# Reshaping a minibinder against a YCII-related protein

The target is a YCII-related domain-containing protein from Mycobacteriaceae: MTRYLIECTIDETRLELLAAKRAEHYEFLIAHRDQIVFGGPARAEEGGPPQTMVMVVEVASTQEARRFIADEPYNRSGSFSKVAVRPWSQVIPELTSRSLQTTLESARSAEGGSGE

The starting binder is a 76-residue miniprotein: GPEFREKLRRAWIEYQRASEKGELTVEFLQRAVERIKALLELAKREGATELELRRIRYKLTVVQQDLAGAEARARQ

In silico complex, binder last:
Amino acid sequence: MTRYLIECTIDETRLELLAAKRAEHYEFLIAHRDQIVFGGPARAEEGGPPQTMVMVVEVASTQEARRFIADEPYNRSGSFSKVAVRPWSQVIPELTSRSLQTTLESARSAEGGSGE
Amino acid sequence: GPEFREKLRRAWIEYQRASEKGELTVEFLQRAVERIKALLELAKREGATELELRRIRYKLTVVQQDLAGAEARARQ
Repeated sequence: MTRYLIECTIDETRLELLAAKRAEHYEFLIAHRDQIVFGGPARAEEGGPPQTMVMVVEVASTQEARRFIADEPYNRSGSFSKVAVRPWSQVIPELTSRSLQTTLESARSAEGGSGE
Repeated sequence: GPEFREKLRRAWIEYQRASEKGELTVEFLQRAVERIKALLELAKREGATELELRRIRYKLTVVQQDLAGAEARARQ
């Protein structure tokens, strides 16, 4: 399983479609809850309109991540002007036993170390 | 400058905070609908752009949907 960053730019000329598909969107989120790590709208400023729907999903492949968003109701309705799907490497919070401290120690060793 | 922008910003911040706290009561939502309707009319009078009006109408629709949902739950 790999995590994928999905960024969907909202087409503000089609906000009526976004509002009309809101119930279907939340039904989709509930149905896929086990695949969604986190998500929500990003805004240019507090109190502003949503600009980008951001999600991190965990699926078996890039193809599955693209299928996930292709089936998403806002996307199917044409409410997004752009959709980007990229593999995502999570550094924090840690997903594995490898810690930030272990990575720092490795980086320091490559630089010749600092401590006696 | 136009008053509607700051008033809408403040109104929506309050809405989002209430939503995050689980405090979207029927009474709060009824007041929010009336507040956003009034801000839509103010924005029209103050010469808001078509994009700005579309954004306000979107927010009004969302608040109206949340009100309908809250009313439905209250009848259970």

The site combines a helical stretch of the target (L15, E16, L18, A19, R22) with loop residues E12, T13, R43 and E45 through P50. The binder lays its helix 3 across this surface, while its helix 1 meets target E46 and G47.

Every structure and effect here comes from computed predictions, not from measurement. Each round applies a few swaps to the baseline, the best design so far.

## Helix 3 between target E12 and R22

Does the R9H, R55K, V62Y variant hold the target more tightly? Seemingly not; its predicted grip loosens sharply, and no reliable pose emerges. In the baseline, binder R9 grazes the target loop, R55 forms a salt bridge with target E12, and V62 rests on target R22. Lysine keeps the charge at 55, so crowding by tyrosine at 62 is one possible cause.

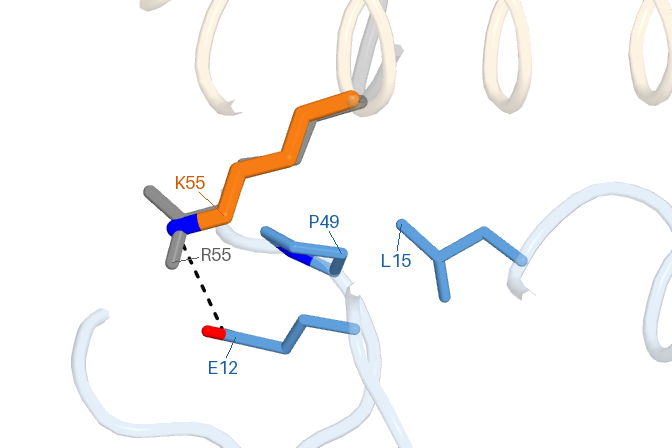
R55K near target E12, L15 and P49, with the old side chain gray, the new one orange and target residues blue. The close-ups each come from a single predicted structure, whose polar contacts are dashed; only those that persist from model to model count as bonds in the text.

Does the binder gain or lose affinity with Q16F, R54K and V62E? It is predicted to lose affinity. Binder F16 settles on target E46 and G47 as I13 leaves them. K54 gives up packing on target L15 for a salt bridge with target E16, while E62 stays against target R22 and adds a backbone hydrogen bond. Lost nonpolar packing may outweigh the polar gains.

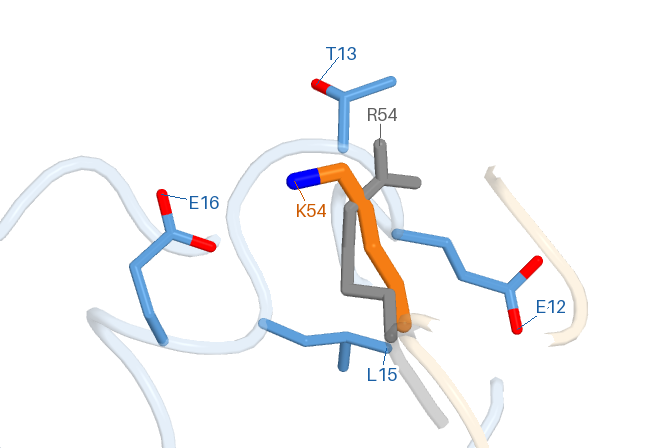
R54K beside target E12, T13, L15 and E16.

Would R55H with Q65E be expected to raise or lower binding? Lower it greatly, the prediction suggests, and the complex cannot be modelled with confidence. Histidine is shorter than arginine and mostly neutral, a poor partner for target E12. Binder Q65 donates a hydrogen bond to the backbone of target A19, which charged glutamate cannot do.

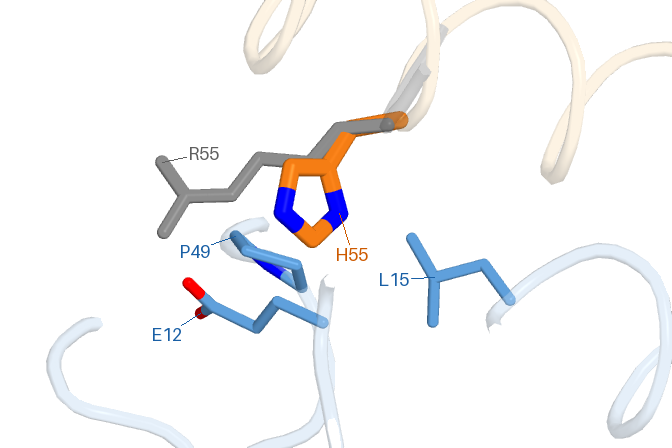
R55H with target E12, L15 and P49.

Could W12F, R54I and R55K cost the binder some grip? No, the predicted grip tightens, and this becomes the baseline. Binder F12 still covers target G47, and K55 preserves the salt bridge to target E12 and the packing on P49. I54 leaves target T13 but offers L15 a fully nonpolar partner, while binder Y58 now reaches target P49. The smaller side chains may let the surfaces fit more closely, though no swap can take sole credit.

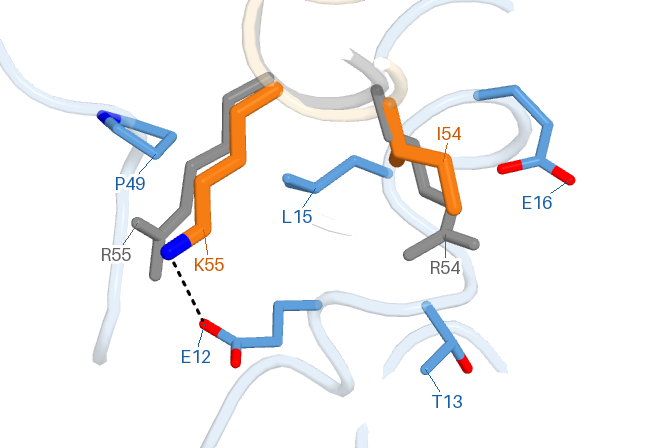
R54I and R55K among target E12, T13, L15, E16 and P49.

## The contacts around target A19 and R22

What is the expected effect of Q16H and V62A? They are expected to diminish binding severely, leaving the pose uncertain. In the baseline, binder Q16 lies on target G47 and V62 supports target R22. Alanine may be too short to provide that support, although histidine at 16 could also contribute.

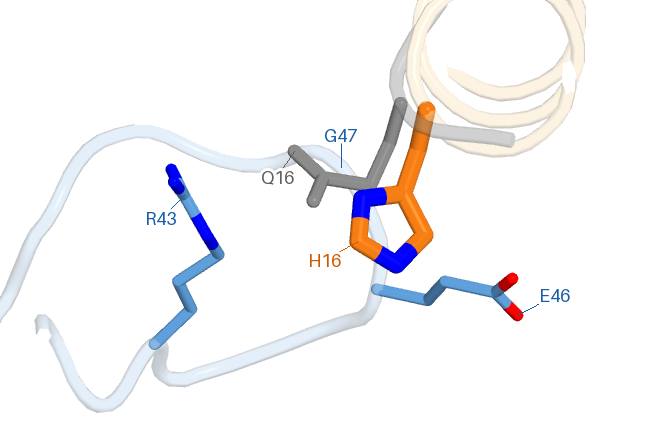
Q16H, laid onto the baseline's pose, near target R43, E46 and G47.

How should I54V, K55R and Q65R compare with the baseline? Predicted binding is much impaired, with no dependable pose. Valine shortens the side chain facing target L15, and R55 restores a residue that already pairs with target E12 in the starting design. Arginine at 65 is the stronger suspect, since it puts a positive charge beside target R22.

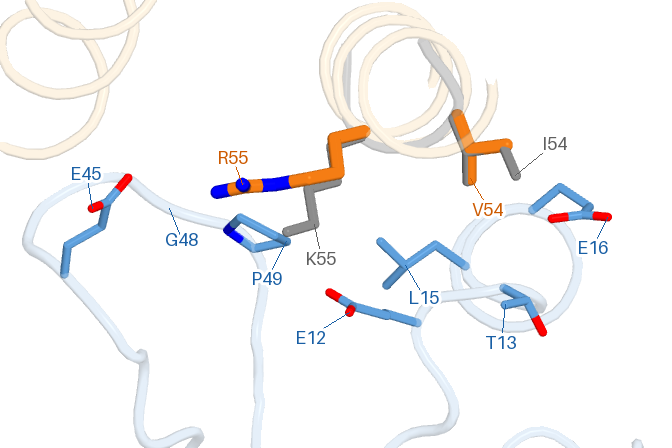
K55R and I54V near target E12, T13, L15, E16 and P49.

Does the L51Y, Q65D variant hold on more tightly? Seemingly not; the predicted grip is far looser and the placement unresolved. Tyrosine adds bulk where binder L51 touches target E12. Aspartate complements the charge of target R22, but lacks the reach of glutamine and its amide donor for the A19 backbone.

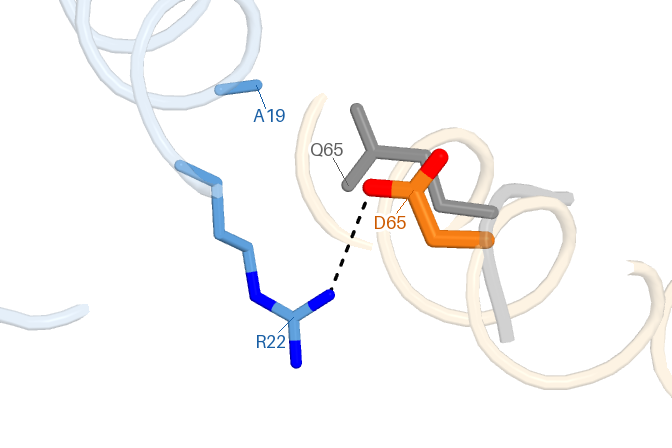
Q65D beside target A19 and R22.

## Position 58 and its neighbours

Is affinity gained or lost with R17D, Y58W and K59A? The prediction is a loss. Binder D17 forfeits the salt bridge from R17 to target E46, and A59 drops a faint contact with target G47. W58 keeps target L15, P49 and P50 and adds G48, but leaves L18 and A19. The larger ring may fit less well between the target's helix and loop.

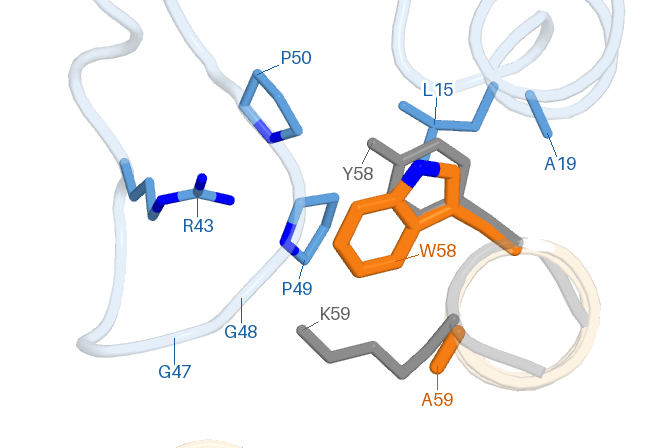
Y58W and K59A near target L15, A19, R43 and G47 through P50.

Would F12Y, Y58F and D66T be predicted to raise or lower binding? They are expected to lower it considerably, and no convincing pose appears. The swaps add a hydroxyl near target G47, remove one from the binder's central ring, and eliminate the charge that pairs with target R22. Losing that salt bridge is a plausible cause, but it is not tested alone.

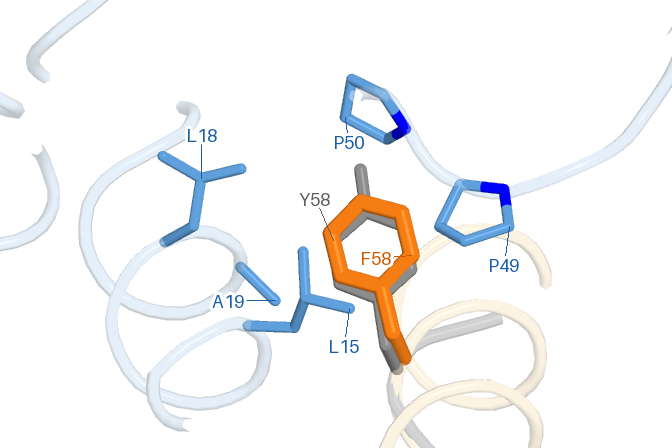
Y58F among target L15, L18, A19, P49 and P50.

Could R17F, L51M and Q65E weaken the hold? Yes, the predicted grip loosens drastically, and the binder finds no settled position. F17 cannot form a salt bridge with target E46, while methionine is a mild change beside target E12. Glutamate at 65 again removes the donor for the target A19 backbone.

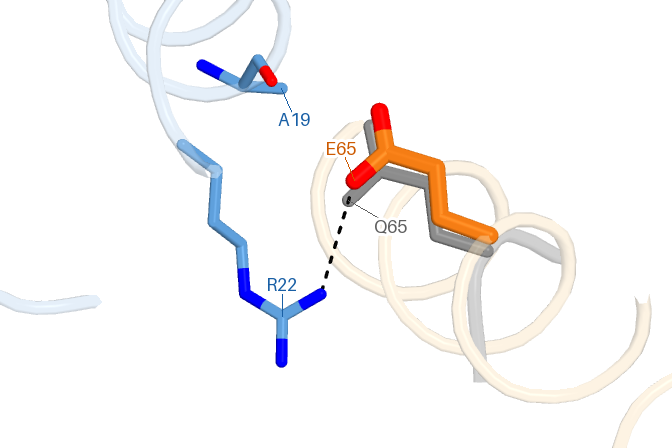
Q65E next to target A19 and R22.

What should F12S, K55R and Y58F do to binding? They are expected to diminish it. Binder S12 still touches target G47, but with much less surface, and binder Q16 loses that contact. R55 keeps its salt bridge to target E12. F58 retains target L15, L18, A19 and P50 but loses P49, so thinner packing on the loop may explain the decline.

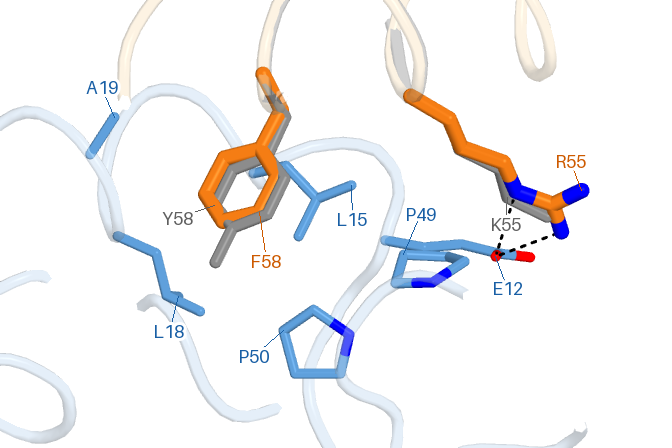
Y58F and K55R with target E12, L15, L18, A19, P49 and P50.

Where do F12Y, K55M and D66E leave predicted binding relative to the baseline? Likely heavily impaired. Binder Y12 covers target G47 and G48, and E66 keeps the salt bridge to target R22. M55 packs on target E12, L15 and P49 but cannot pair with the charge of E12. Binder I54 also loses target L15, and Y58 loses P49. Extra packing at 55 seems a poor substitute for the charge.

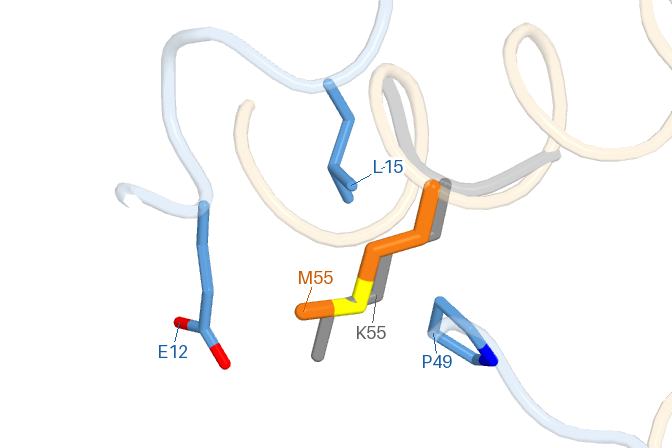
K55M against target E12, L15 and P49.

Do Q16T, K55L and Q65E give a tighter hold? Seemingly not; the modelled grip is much weaker. Binder T16 only brushes target G47, and L55 keeps target P49 but abandons E12. Binder Y58 slips off P49. E65 gains a salt bridge with target R22 while losing the hydrogen bond to A19, a reminder that a new charge pair need not improve a design.

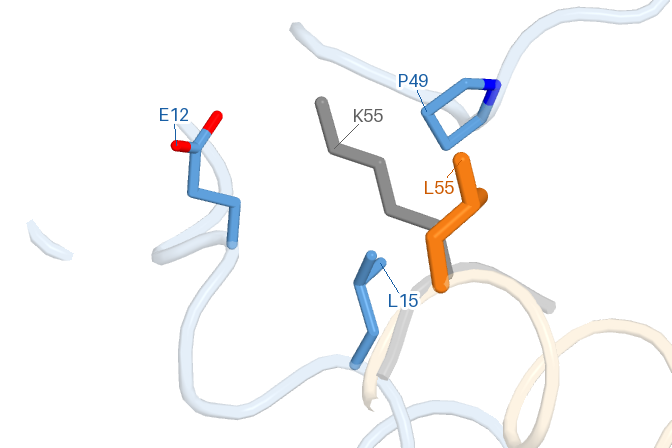
K55L near target E12, L15 and P49.

Does affinity rise or fall with L51G and Y58R? It is predicted to fall steeply, and the pose becomes unreliable. Glycine removes the side chain touching target E12 and can destabilize a helix. Arginine replaces the binder's central aromatic ring with a flexible, charged group, which probably suits the target's leucines and prolines poorly.

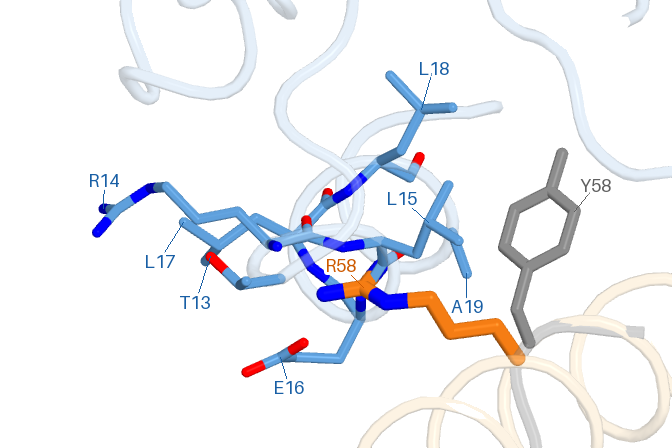
Y58R, laid onto the baseline's pose, beside target T13 through A19.

## The loop contacts and the outer positions

Would Q16I, E50K and V62I be expected to raise or lower binding? They are predicted to raise it, and all three carry into the new baseline. Binder I62 packs on target A19 as well as R22, and gains a backbone hydrogen bond to R22. I16 moves from target G47 to R43, and binder I13 regains G47, though Y58 loses target L18. Binder position 50 has no lasting target contact either way, so the better-filled edges are the likelier explanation.

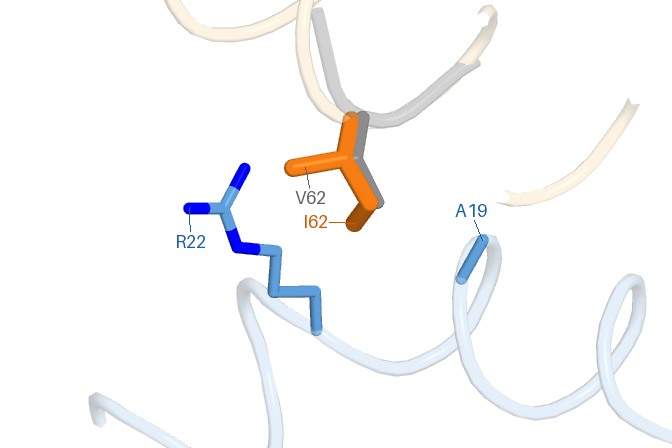
V62I beside target A19 and R22.

Could F12Y, K55R and D66N cost some grip? Yes, the predicted grip loosens greatly. Binder Y12 and R55 keep their predecessors' contacts, but N66 reduces the salt bridge with target R22 to a hydrogen bond. Binder I13 leaves target G47, and I16 shifts from target R43 to E46. Every swap at 66 has come with F12Y, so their effects cannot be separated.

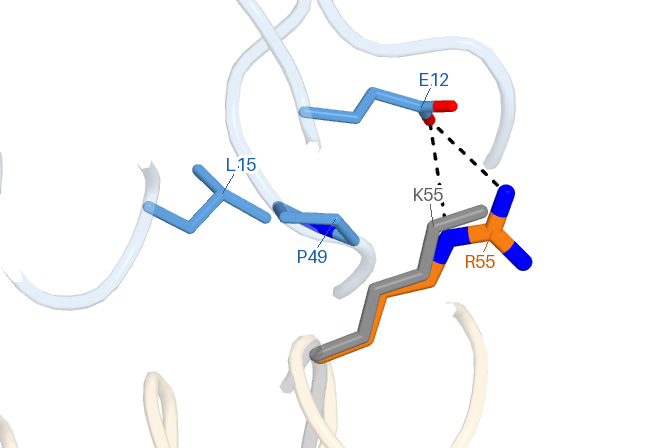
K55R with target E12, L15 and P49.

What is expected of I54W with K55Y? They are expected to diminish binding markedly. Binder W54 keeps target T13 but loses L15. Y55 packs on target L15, G48 and P49 and hydrogen bonds to the loop backbone, yet gives up the E12 salt bridge. Binder K59 also comes close to the like-charged target R43. The two large rings may displace better interactions than they create.

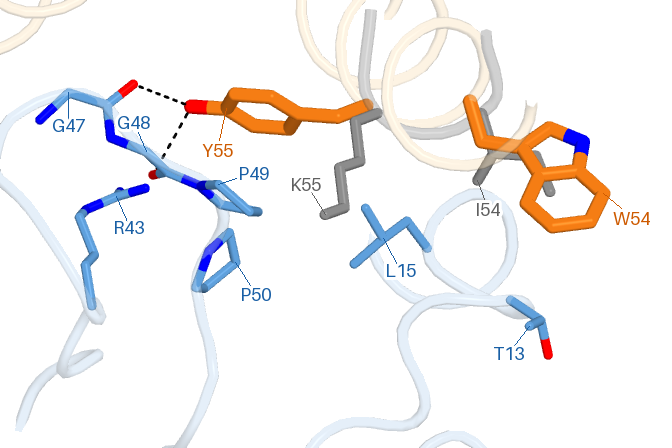
K55Y and I54W near target T13, L15, R43 and G47 through P50.

How should E41A and K59L fare against the baseline? Predicted binding improves, and both swaps are kept. Binder position 41, in helix 2, has no steady contact with the target. L59 actually loses the lysine's hydrogen bond to the target G47 backbone and its packing on G48. However, binder F12 spreads onto target G48 and P49, and R9 meets G47. Removing the lysine may let helix 1 settle against the loop, though this remains an inference.

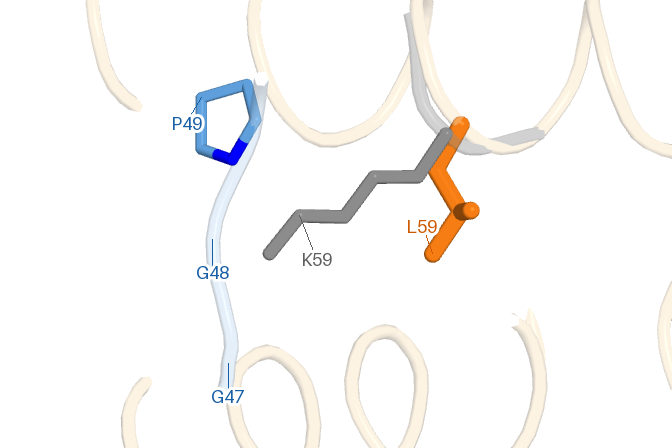
K59L near target G47, G48 and P49.

Does the R10Q, Q30R, I36T variant hold on more tightly? Seemingly not; its predicted grip stays similar, and the baseline stands. None of these binder positions, in helices 1 and 2, makes a lasting target contact before or after, which fits the lack of effect.

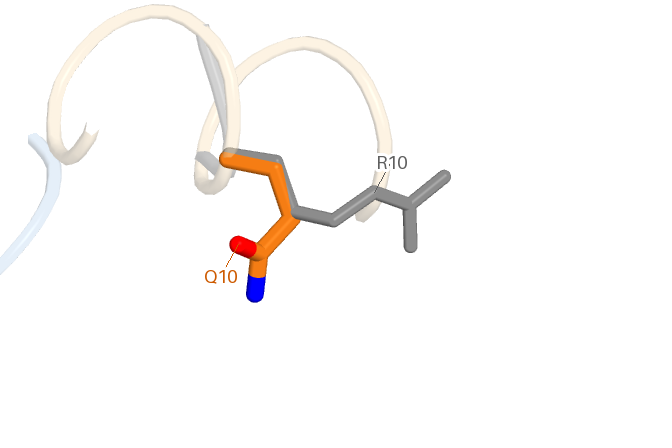
R10Q, with no target residue close enough to be drawn.

## What the target wants

The best design carries W12F, Q16I, E41A, E50K, R54I, R55K, K59L and V62I. It is predicted to bind far better than the starting design, with a confidently modelled interface.

Its sequence is: GPEFREKLRRAFIEYIRASEKGELTVEFLQRAVERIKALLALAKREGATKLELIKIRYLLTIVQQDLAGAEARARQ

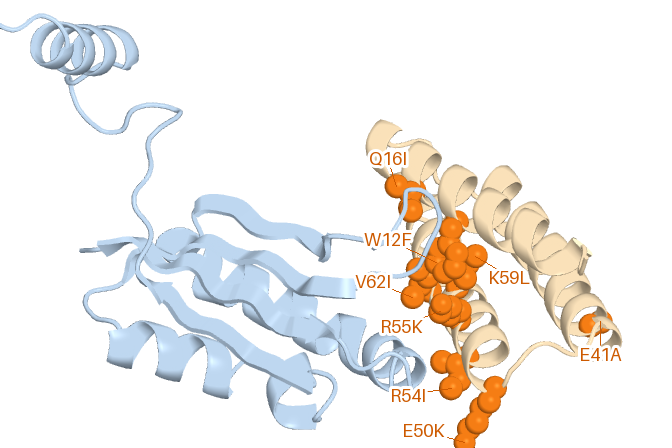
The final complex, with the target pale blue, the binder pale orange and side chains that differ from the start as orange spheres.

The predictions favor a nonpolar center with specific polar contacts on either side, although the swaps always come in groups and individual roles are inferred. Binder Y58 sits among target L15, A19, P49 and P50, flanked by medium-sized branched side chains: I54 against target T13 and L15, and I62 against A19 and R22. On helix 1, F12, I13 and I16 cover the target's loop from R43 to P49.

At one end, the predictions favor a positive side chain at binder position 55 for target E12, with lysine in the best design, and binder R57 pairs with target E16. At the other, they favor Q65, whose amide serves both target A19 and R22, and D66, which pairs with R22. Binder Y15 adds a hydrogen bond to that arginine.

The changes to avoid, by these predictions, are removing the charge at 55, charging position 65, replacing Y58, and putting a very large or very small side chain at 62. Altering D66 and introducing tyrosine at 12 are also suspect, though they are only ever tried together.